# Fitting a minibinder to a TIGR02453 family protein

This site on a TIGR02453 family protein from Oxalobacter formigenes poses a mixed chemical problem: aromatic rings lie among charged and polar side chains, and any polar group that a binder buries needs a partner to replace its water. All structures and outcomes here are model predictions, untested by experiment.

Target: MLNMPITENTLNFLIENRQENSKDWFHENRPAYTSDVLEPLTELVEALTPVMLDIDPHFETNPRVDKTISRIYRDTRFSRDKSLYRDVMWCGFQRPKIGKESHPGFFLEFSPYRFRYGCGFYQASTEKMRAIREKILDDSLSFLHAQSAFTNQSVFEMEGETFKKIHYRDQPLEKQNWLERRNIFFVHNSVDFPWLFAEDLASKLGENFTLLKPVYDFLLTA

Starting binder: MKVSREEILAMDLDELIKLVYKVRGEDGEDYKPVKVEDSEFIRYQRIKNLRSELYEYFLGEDDN

This is the structural model for those sequences.
């Protein structure tokens, strides 16, 4: 049970901070950022850490900004959105990057308007996607476990960029849904804020993430 | 061809995708774009990873 859950005050701070768009306002209101945004996320990451390490003992789990928790301010030098502060926050678990290849990971993202959570590759290399597709085409054991885990749950939907031209038309439609993607995500989208505000959020989120462990293992090792 | 760090930073997601797949020798126009308005987290991660690949390709390693 979380002592400091995400609340309506969390969302209200994000709205007001974005609307004020002022460093002076943010500094004056930093205690509210700390208590309503940062501390809830810190506790959530800490509470999730045991179950996430059961999924992968190599996850980065440090409950700090720029490790597992997003930064609230925006780099506006090259952004179309010139607001100083995001009204969207996220936390996530991923292995530290080695070389140029990213790893699959898990995340929770929320704003005043919606939230989503899930697992996947955010931008995989062509080499990684080729390896994944080879394992799918071969009906490898790791793919069959991932496919079964995905089919046997009802929380997550598969998303991600697909080819414009169908490349695997000769394959069953269920396999095409995996094969035709450049990036692959498994996500739940919601506006059910009472669920997000619940004191048992970490428990529920951890249970839902665990449904995807075979999917995560497949993406990681393919 | 040469691409500078500032040029990479100025590219939007679609431009980054096209350039990365060009560098990889692939058809970047063969992919349907992801809706970036649906997830700032995913957009952020994609931009970061695409930039990292381009930095490696055009600017090289800085591990000396």
């Amino acid at each position: 049970m979380l002592n400091m859950p995400i609340t309506e005050n969390t969302l209200n701070f994000l709205i007001e901070n974005r609307q004020e768009n002022s460093k002076d306002w943010f500094h004056e209101n930093r205690p509210a950022y700390t208590s309503d945004v940062l501390e809830p996320l810190t506790e959530l990451v800490e509470a999730l850490t045991p179950v996430m390490l059961d999924i992968d003992p190599h996850f980065e789990t440090n409950p700090r900004v720029d490790k597992t928790i997003s930064r609230i301010y925006r780099d506006t030098r090259f952004s179309r959105d010139k607001s100083l502060y995001r009204d969207v926050m996220w936390c996530g678990f991923q292995r530290p990057k080695i070389g140029k290849e990213s790893h699959p990971g898990f995340f929770l993202e929320f704003s005043p308007y919606r939230f989503r959570y899930g697992c996947g590759f955010y931008q995989a290399s062509t080499e990684k996607m080729r390896a994944i597709r080879e394992k799918i085409l071969d009906d490898s054991l790791s793919f069959l476990h991932a496919q079964s885990a995905f089919t046997n749950q009802s929380v997550f939907e598969m998303e991600g960029e697909t080819f414009k031209k169908i490349h695997y038309r000769d394959q069953p439609l269920e396999k095409q849904n995996w094969l035709e993607r450049r990036n692959i995500f498994f996500v739940h989208n919601s506006v059910d804020f009472p669920w997000l505000f619940a004191e048992d959020l970490a428990s529920k989120l951890g249970e839902n993430f665990t449904l995807l462990k075979p999917v995560y293992d497949f993406l990681l090792t393919a | 061809m040469k691409v500078s760090r500032e040029e990479i930073l100025a590219m939007d997601l679609d431009e980054l995708i096209k350039l990365v797949y060009k560098v990889r020798g692939e058809d970047g126009e063969d992919y349907k774009p992801v809706k970036v308005e649906d997830s700032e987290f995913i957009r952020y991660q994609r931009i970061k990873n695409l930039r990292s690949e381009l930095y490696e390709y055009f600017l090289g390693e800085d591990d000396n």

Each round makes replacements in the 64-residue binder and compares the variant with the incumbent, the best design so far.

## The third helix and its neighbours

Round 1 is V36T/Q45M. Binder loop residue V36 has no lasting contact, while Q45, in the third helix, rests against target Y122. What verdict describes the predicted change in binding?

Result: None. M45 still meets target Y122, and T36 finds no partner. Binder D38 loses its salt bridge to target R114, apparently at little cost.

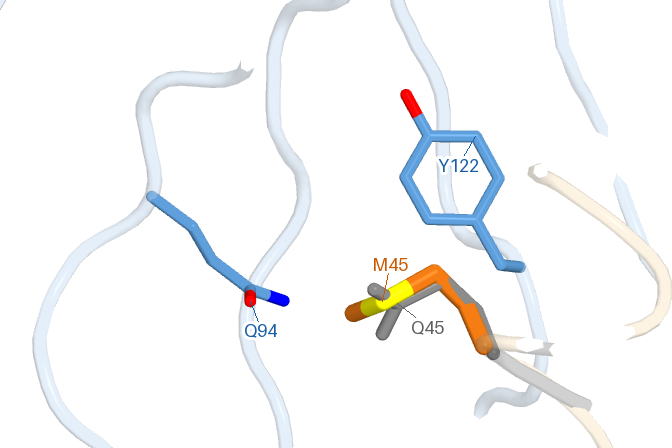
Q45M beside target Q94 and Y122, with the old side chain gray, the new one orange and target residues blue, as in all close-ups. Each close-up shows one of several predicted models, with close polar atoms joined by dashes; the description keeps to bonds found in a majority of the models.

Round 2 is F41L/Y44L, in the third helix. Binder F41 contacts target W90, F107, E109 and Y122, and binder Y44 also leans on W90. True or false: the variant is predicted to outperform the incumbent?

Result: False, it falls far behind, with no reliable bound arrangement. Leucines probably cover this aromatic surface less well than rings, though either replacement could be responsible.

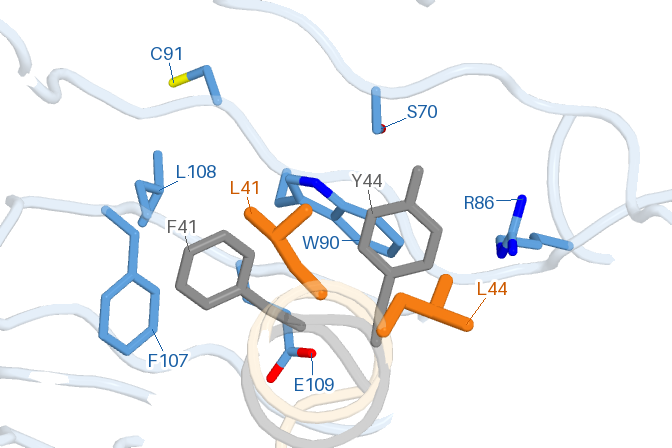
F41L/Y44L laid onto the earlier pose, near target W90, F107 and E109.

Round 3 is Q45M alone, replacing the binder glutamine against target Y122. Is predicted binding better or worse?

Result: Neither; about the same. Methionine keeps that contact, suggesting that the target ring accepts either long, flexible neighbour.

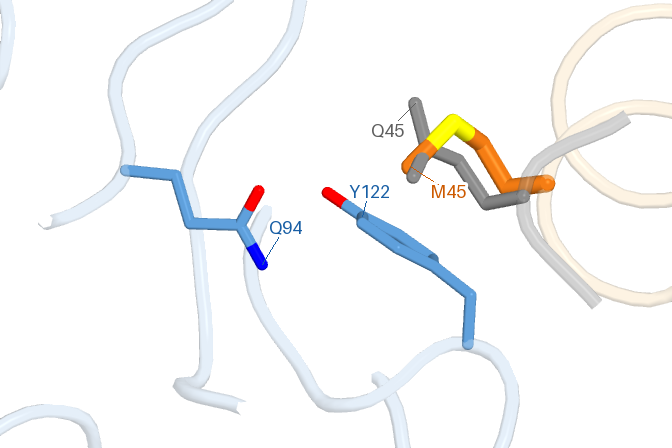
Q45M with target Q94 and Y122.

Round 4 is R24M/S39K. Binder R24, in the second helix, hydrogen-bonds to target T126; loop residue S39 hydrogen-bonds to target E109 and touches R116. How is the modelled bound state affected?

Result: It is greatly destabilised, and its geometry becomes uncertain. Methionine cannot donate arginine's hydrogen bond, and lysine may crowd or repel target R116, but the effects are not separated.

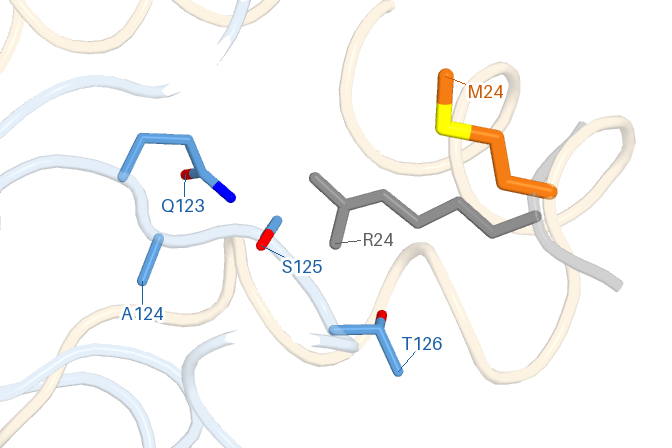
R24M laid onto the earlier pose, near target S125 and T126.

Round 5 is I42F/E56R, in the third helix. Binder I42 sits against target Y122 and F185, while E56 only grazes target K100. True or false: predicted binding weakens?

Result: True, severely, and no convincing complex emerges. Phenylalanine might overfill the isoleucine's space, or arginine might repel target K100.

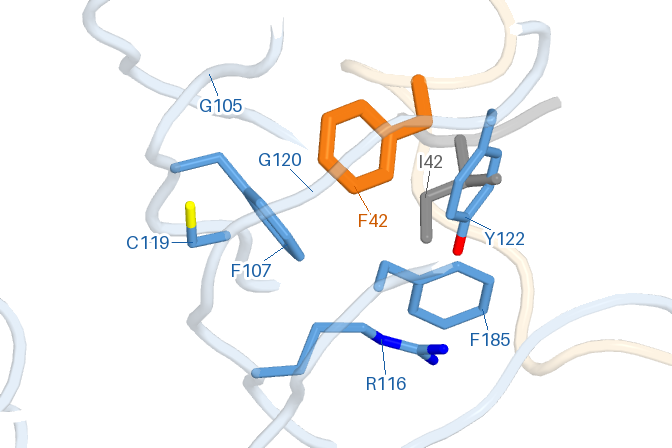
I42F among target F107, Y122 and F185.

## The loops and the aromatic patch

Round 6 is D12N/K32Y, both in binder loops. D12 forms a salt bridge with target R80; K32 pairs its backbone with target T162 and lies along K164. What is the predicted consequence?

Result: None. The salt bridge disappears, while Y32 keeps the backbone pairing and adds contact with target F163. Backbone bonding can survive a side-chain swap, which may explain the tolerance, or gain and loss may cancel.

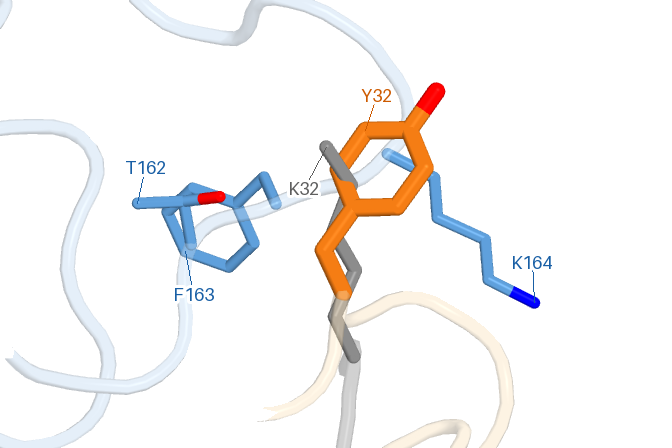
K32Y beside target T162, F163 and K164.

Round 7 is I42V/N49L, in the third helix. Binder I42 touches target Y122 and F185, and N49 touches target Q123. True or false: the variant should outperform the incumbent?

Result: False, it is predicted to underperform, and cannot be placed with confidence. Valine may leave a gap, or leucine may suit the polar target glutamine poorly.

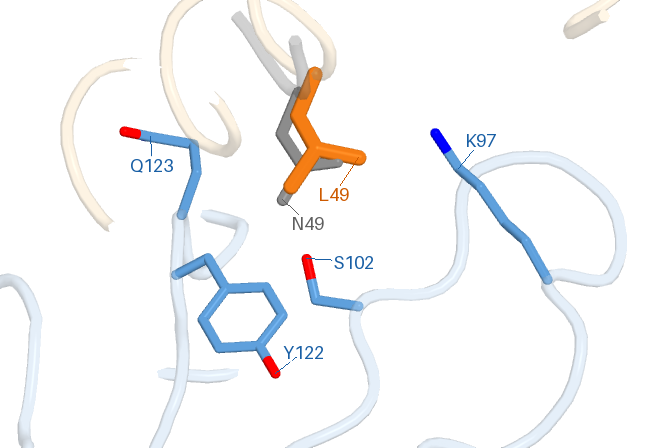
N49L near target K97, Y122 and Q123.

Round 8 is F41V, replacing the binder ring among target W90, F107 and Y122. Is binding expected to be better or worse?

Result: Far worse, with no dependable pose. This isolates position 41 and fits round 2: smaller aliphatic side chains probably cannot fill the ring's space.

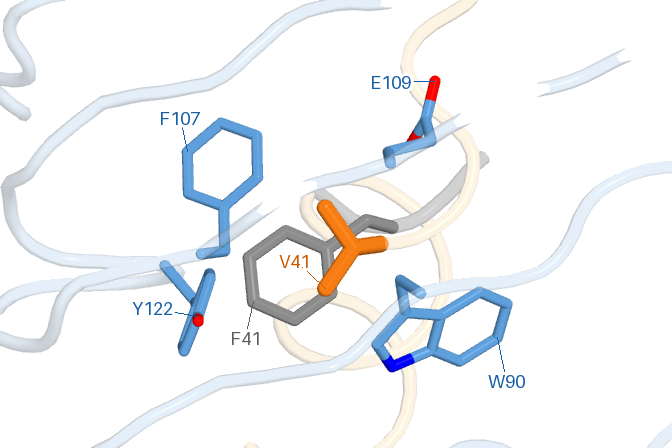
F41V with target W90, F107, E109 and Y122.

## The second helix and the long loop

Round 9 is Y21L/Y31K. Binder Y21, in the second helix, lies against target R182 and hydrogen-bonds to it; loop residue Y31 touches target F163 and R182. What happens to the modelled bound state?

Result: It is strongly destabilised, leaving the contacts unresolved. Leucine lacks tyrosine's ring and hydroxyl, and lysine brings positive charge toward target R182; either could hurt.

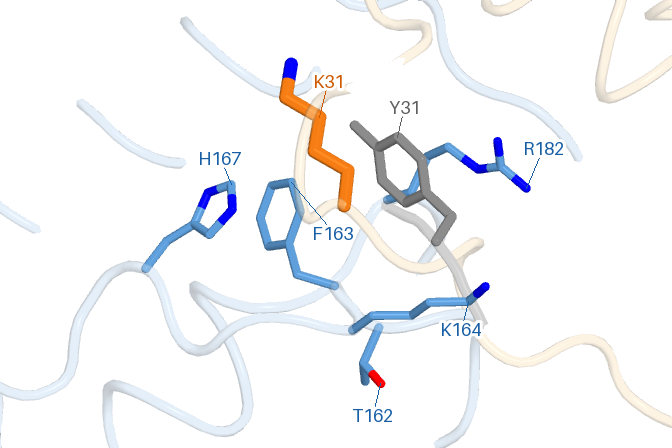
Y31K laid onto the earlier pose, near target F163 and R182.

Round 10 is E29S/D38N, in the long loop. Binder E29 makes a backbone hydrogen bond with target K164; D38 makes one with target R114, along with a salt bridge. True or false: predicted binding weakens?

Result: True. S29 and N38 now merely brush the target. Each replacement removes negative charge near basic target residues, a plausible cause.

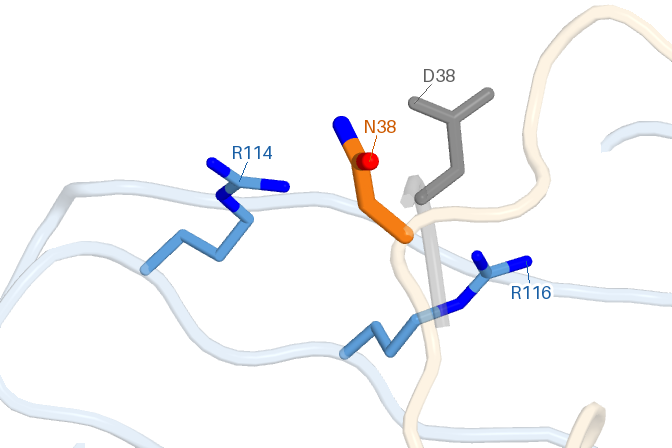
D38N beside target R114 and R116.

Round 11 is I17A/Y31L. Binder I17, in the second helix, scarcely reaches target E161 and R182, while Y31 lies against target F163 and R182. What verdict sums up the predicted effect?

Result: Improvement, and a large one, making this variant the incumbent. A17 has no stable contact, and L31 keeps the tyrosine's partners. Binder E26 gains a salt bridge with target R182, and binder Y21 shifts its hydrogen bond from that arginine to target E161. Smaller side chains may let this region settle more comfortably, though this round cannot divide the credit.

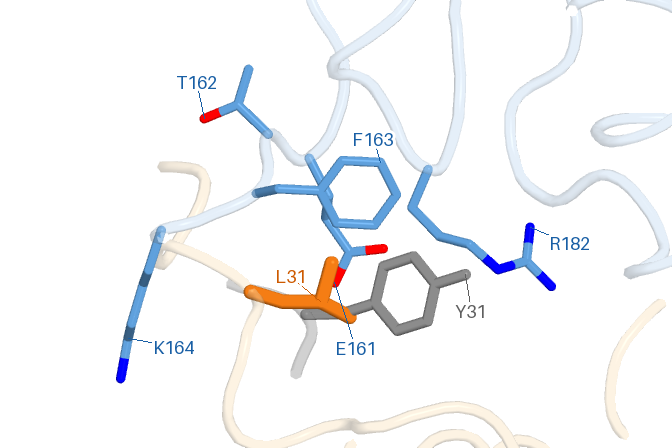
Y31L with target E161, F163 and R182.

Round 12 is L31Y/D62E. Binder L31 contacts target F163 and R182; D62, in the tail, skims target G99 and K100. True or false: the variant is predicted to outperform the incumbent?

Result: False, it underperforms. Y31 meets target E161 and R182 but no longer F163, and E62 has no steady partner. The ring may fit less well than leucine.

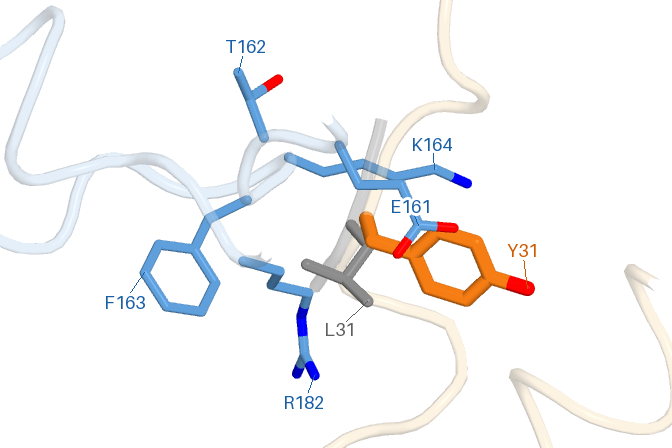
L31Y near target E161, F163 and R182.

Round 13 is L31Y alone, again replacing the binder leucine against target F163 and R182. Is modelled binding better or worse?

Result: Worse. Tyrosine again leaves target F163, and binder E26 lies less closely against target R182. With A17 retained, this isolates a preference for leucine, probably one of shape.

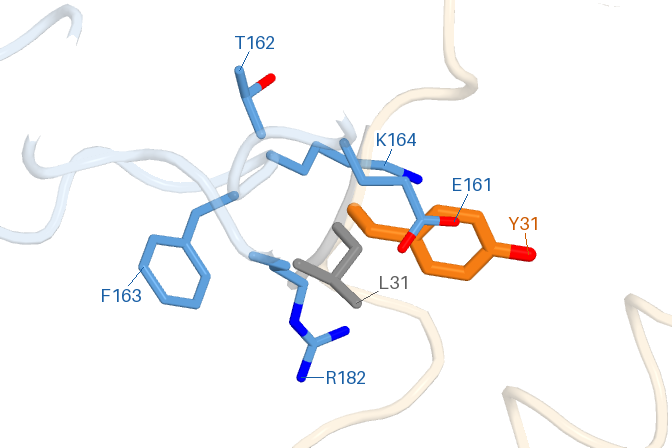
L31Y with target F163, K164 and R182.

Round 14 is Y21A. Binder Y21 now hydrogen-bonds to target Q123 and E161 while resting on R182. How does the predicted bound state respond?

Result: It is badly destabilised, with no trustworthy placement. Alanine, like leucine in round 9, lacks the ring and hydroxyl that seem to suit this polar spot.

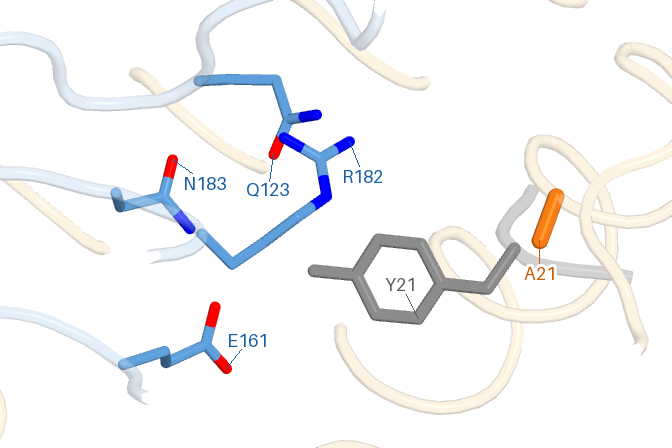
Y21A among target Q123, E161 and R182.

## The first helix and the approach to the third

Round 15 is L9E/R43T. Binder L9, in the first helix, touches target F78; R43, in the third, has no persistent target contact. True or false: predicted binding weakens?

Result: True, greatly, and the pose is uncertain. Glutamate is a poor partner for the target's phenyl ring, but threonine might also unsettle the binder's helix.

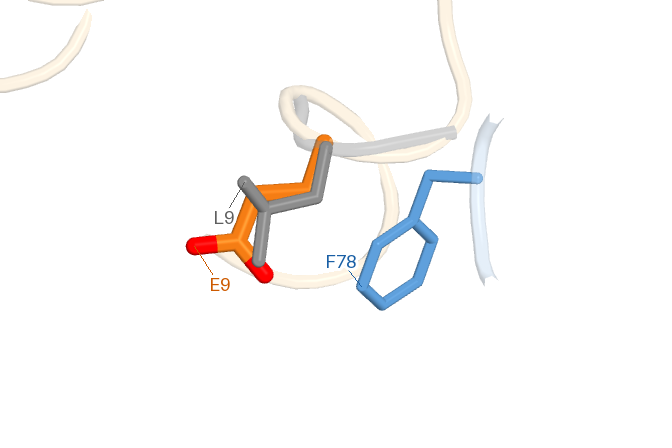
L9E laid onto the earlier pose, beside target F78.

Round 16 is V36S, at a binder loop position with no lasting target contact. What is the expected consequence?

Result: Improvement, and the variant becomes the incumbent. S36 hydrogen-bonds to target E159 and N189, and binder K35 gains a salt bridge with target E157. Threonine made no such bonds in round 1, in a different background, so serine's small, unbranched shape may matter alongside its hydroxyl.

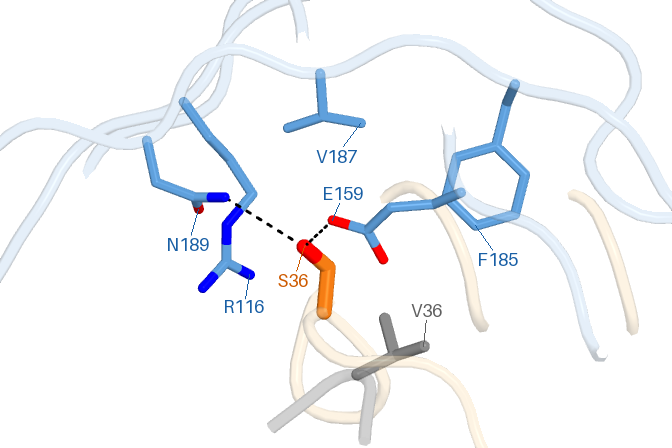
V36S near target E159, V187 and N189.

Round 17 is D38W. Binder D38 now forms salt bridges with target R114 and R116. True or false: the variant is expected to outperform the incumbent?

Result: False, it underperforms. W38 spreads over target V88, E109 and R114 through R116, but the aspartate's salt bridges vanish, as does binder K35's with target E157. As round 10 suggests, negative charge seems to suit this position, and broader contact does not compensate.

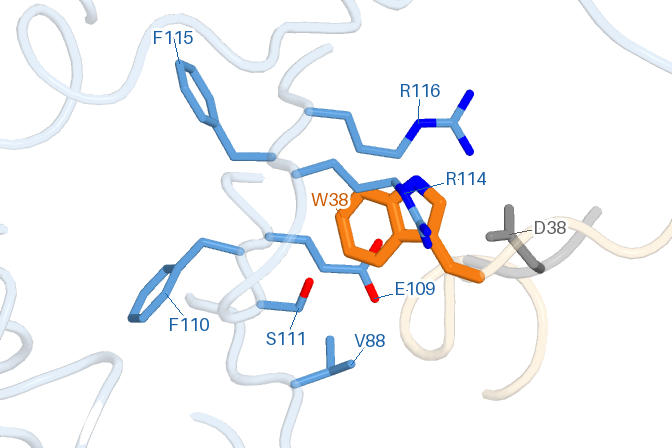
D38W with target V88, E109, R114 and R116.

## What this target wants

The best design carries I17A/Y31L/V36S and is predicted to bind far better than the start, with a confidently modelled interface.

Final binder: MKVSREEILAMDLDELAKLVYKVRGEDGEDLKPVKSEDSEFIRYQRIKNLRSELYEYFLGEDDN

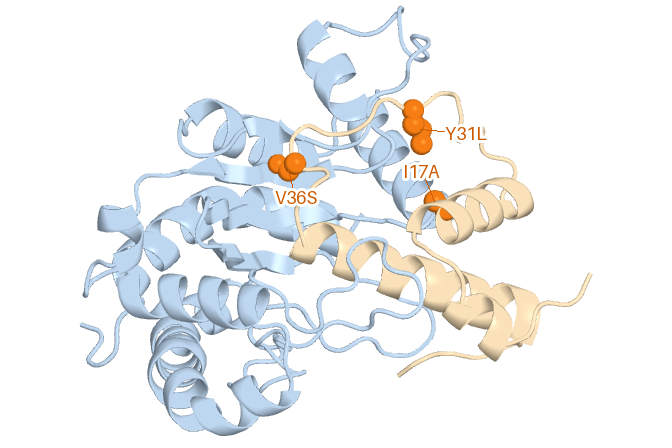
The final complex, target pale blue and binder pale orange, with side chains that differ from the start as orange spheres.

The predictions favor a binder with phenylalanine at 41 against target W90, F107 and Y122, and tyrosine at 21 against target Q123 and R182. Along the binder's long loop they favor leucine at 31 by target F163, serine at 36 for target E159 and N189, and aspartate at 38 facing target R114 and R116. Binder positions 32 and 45 appear more forgiving.

Evidence from paired replacements, which is less certain, supports keeping binder L9, I42 and Y44 against target aromatics, and S39 beside target E109. The predictions argue against shrinking the binder's rings at 21 and 41, restoring tyrosine at 31, or trading the charge at 38 for bulk.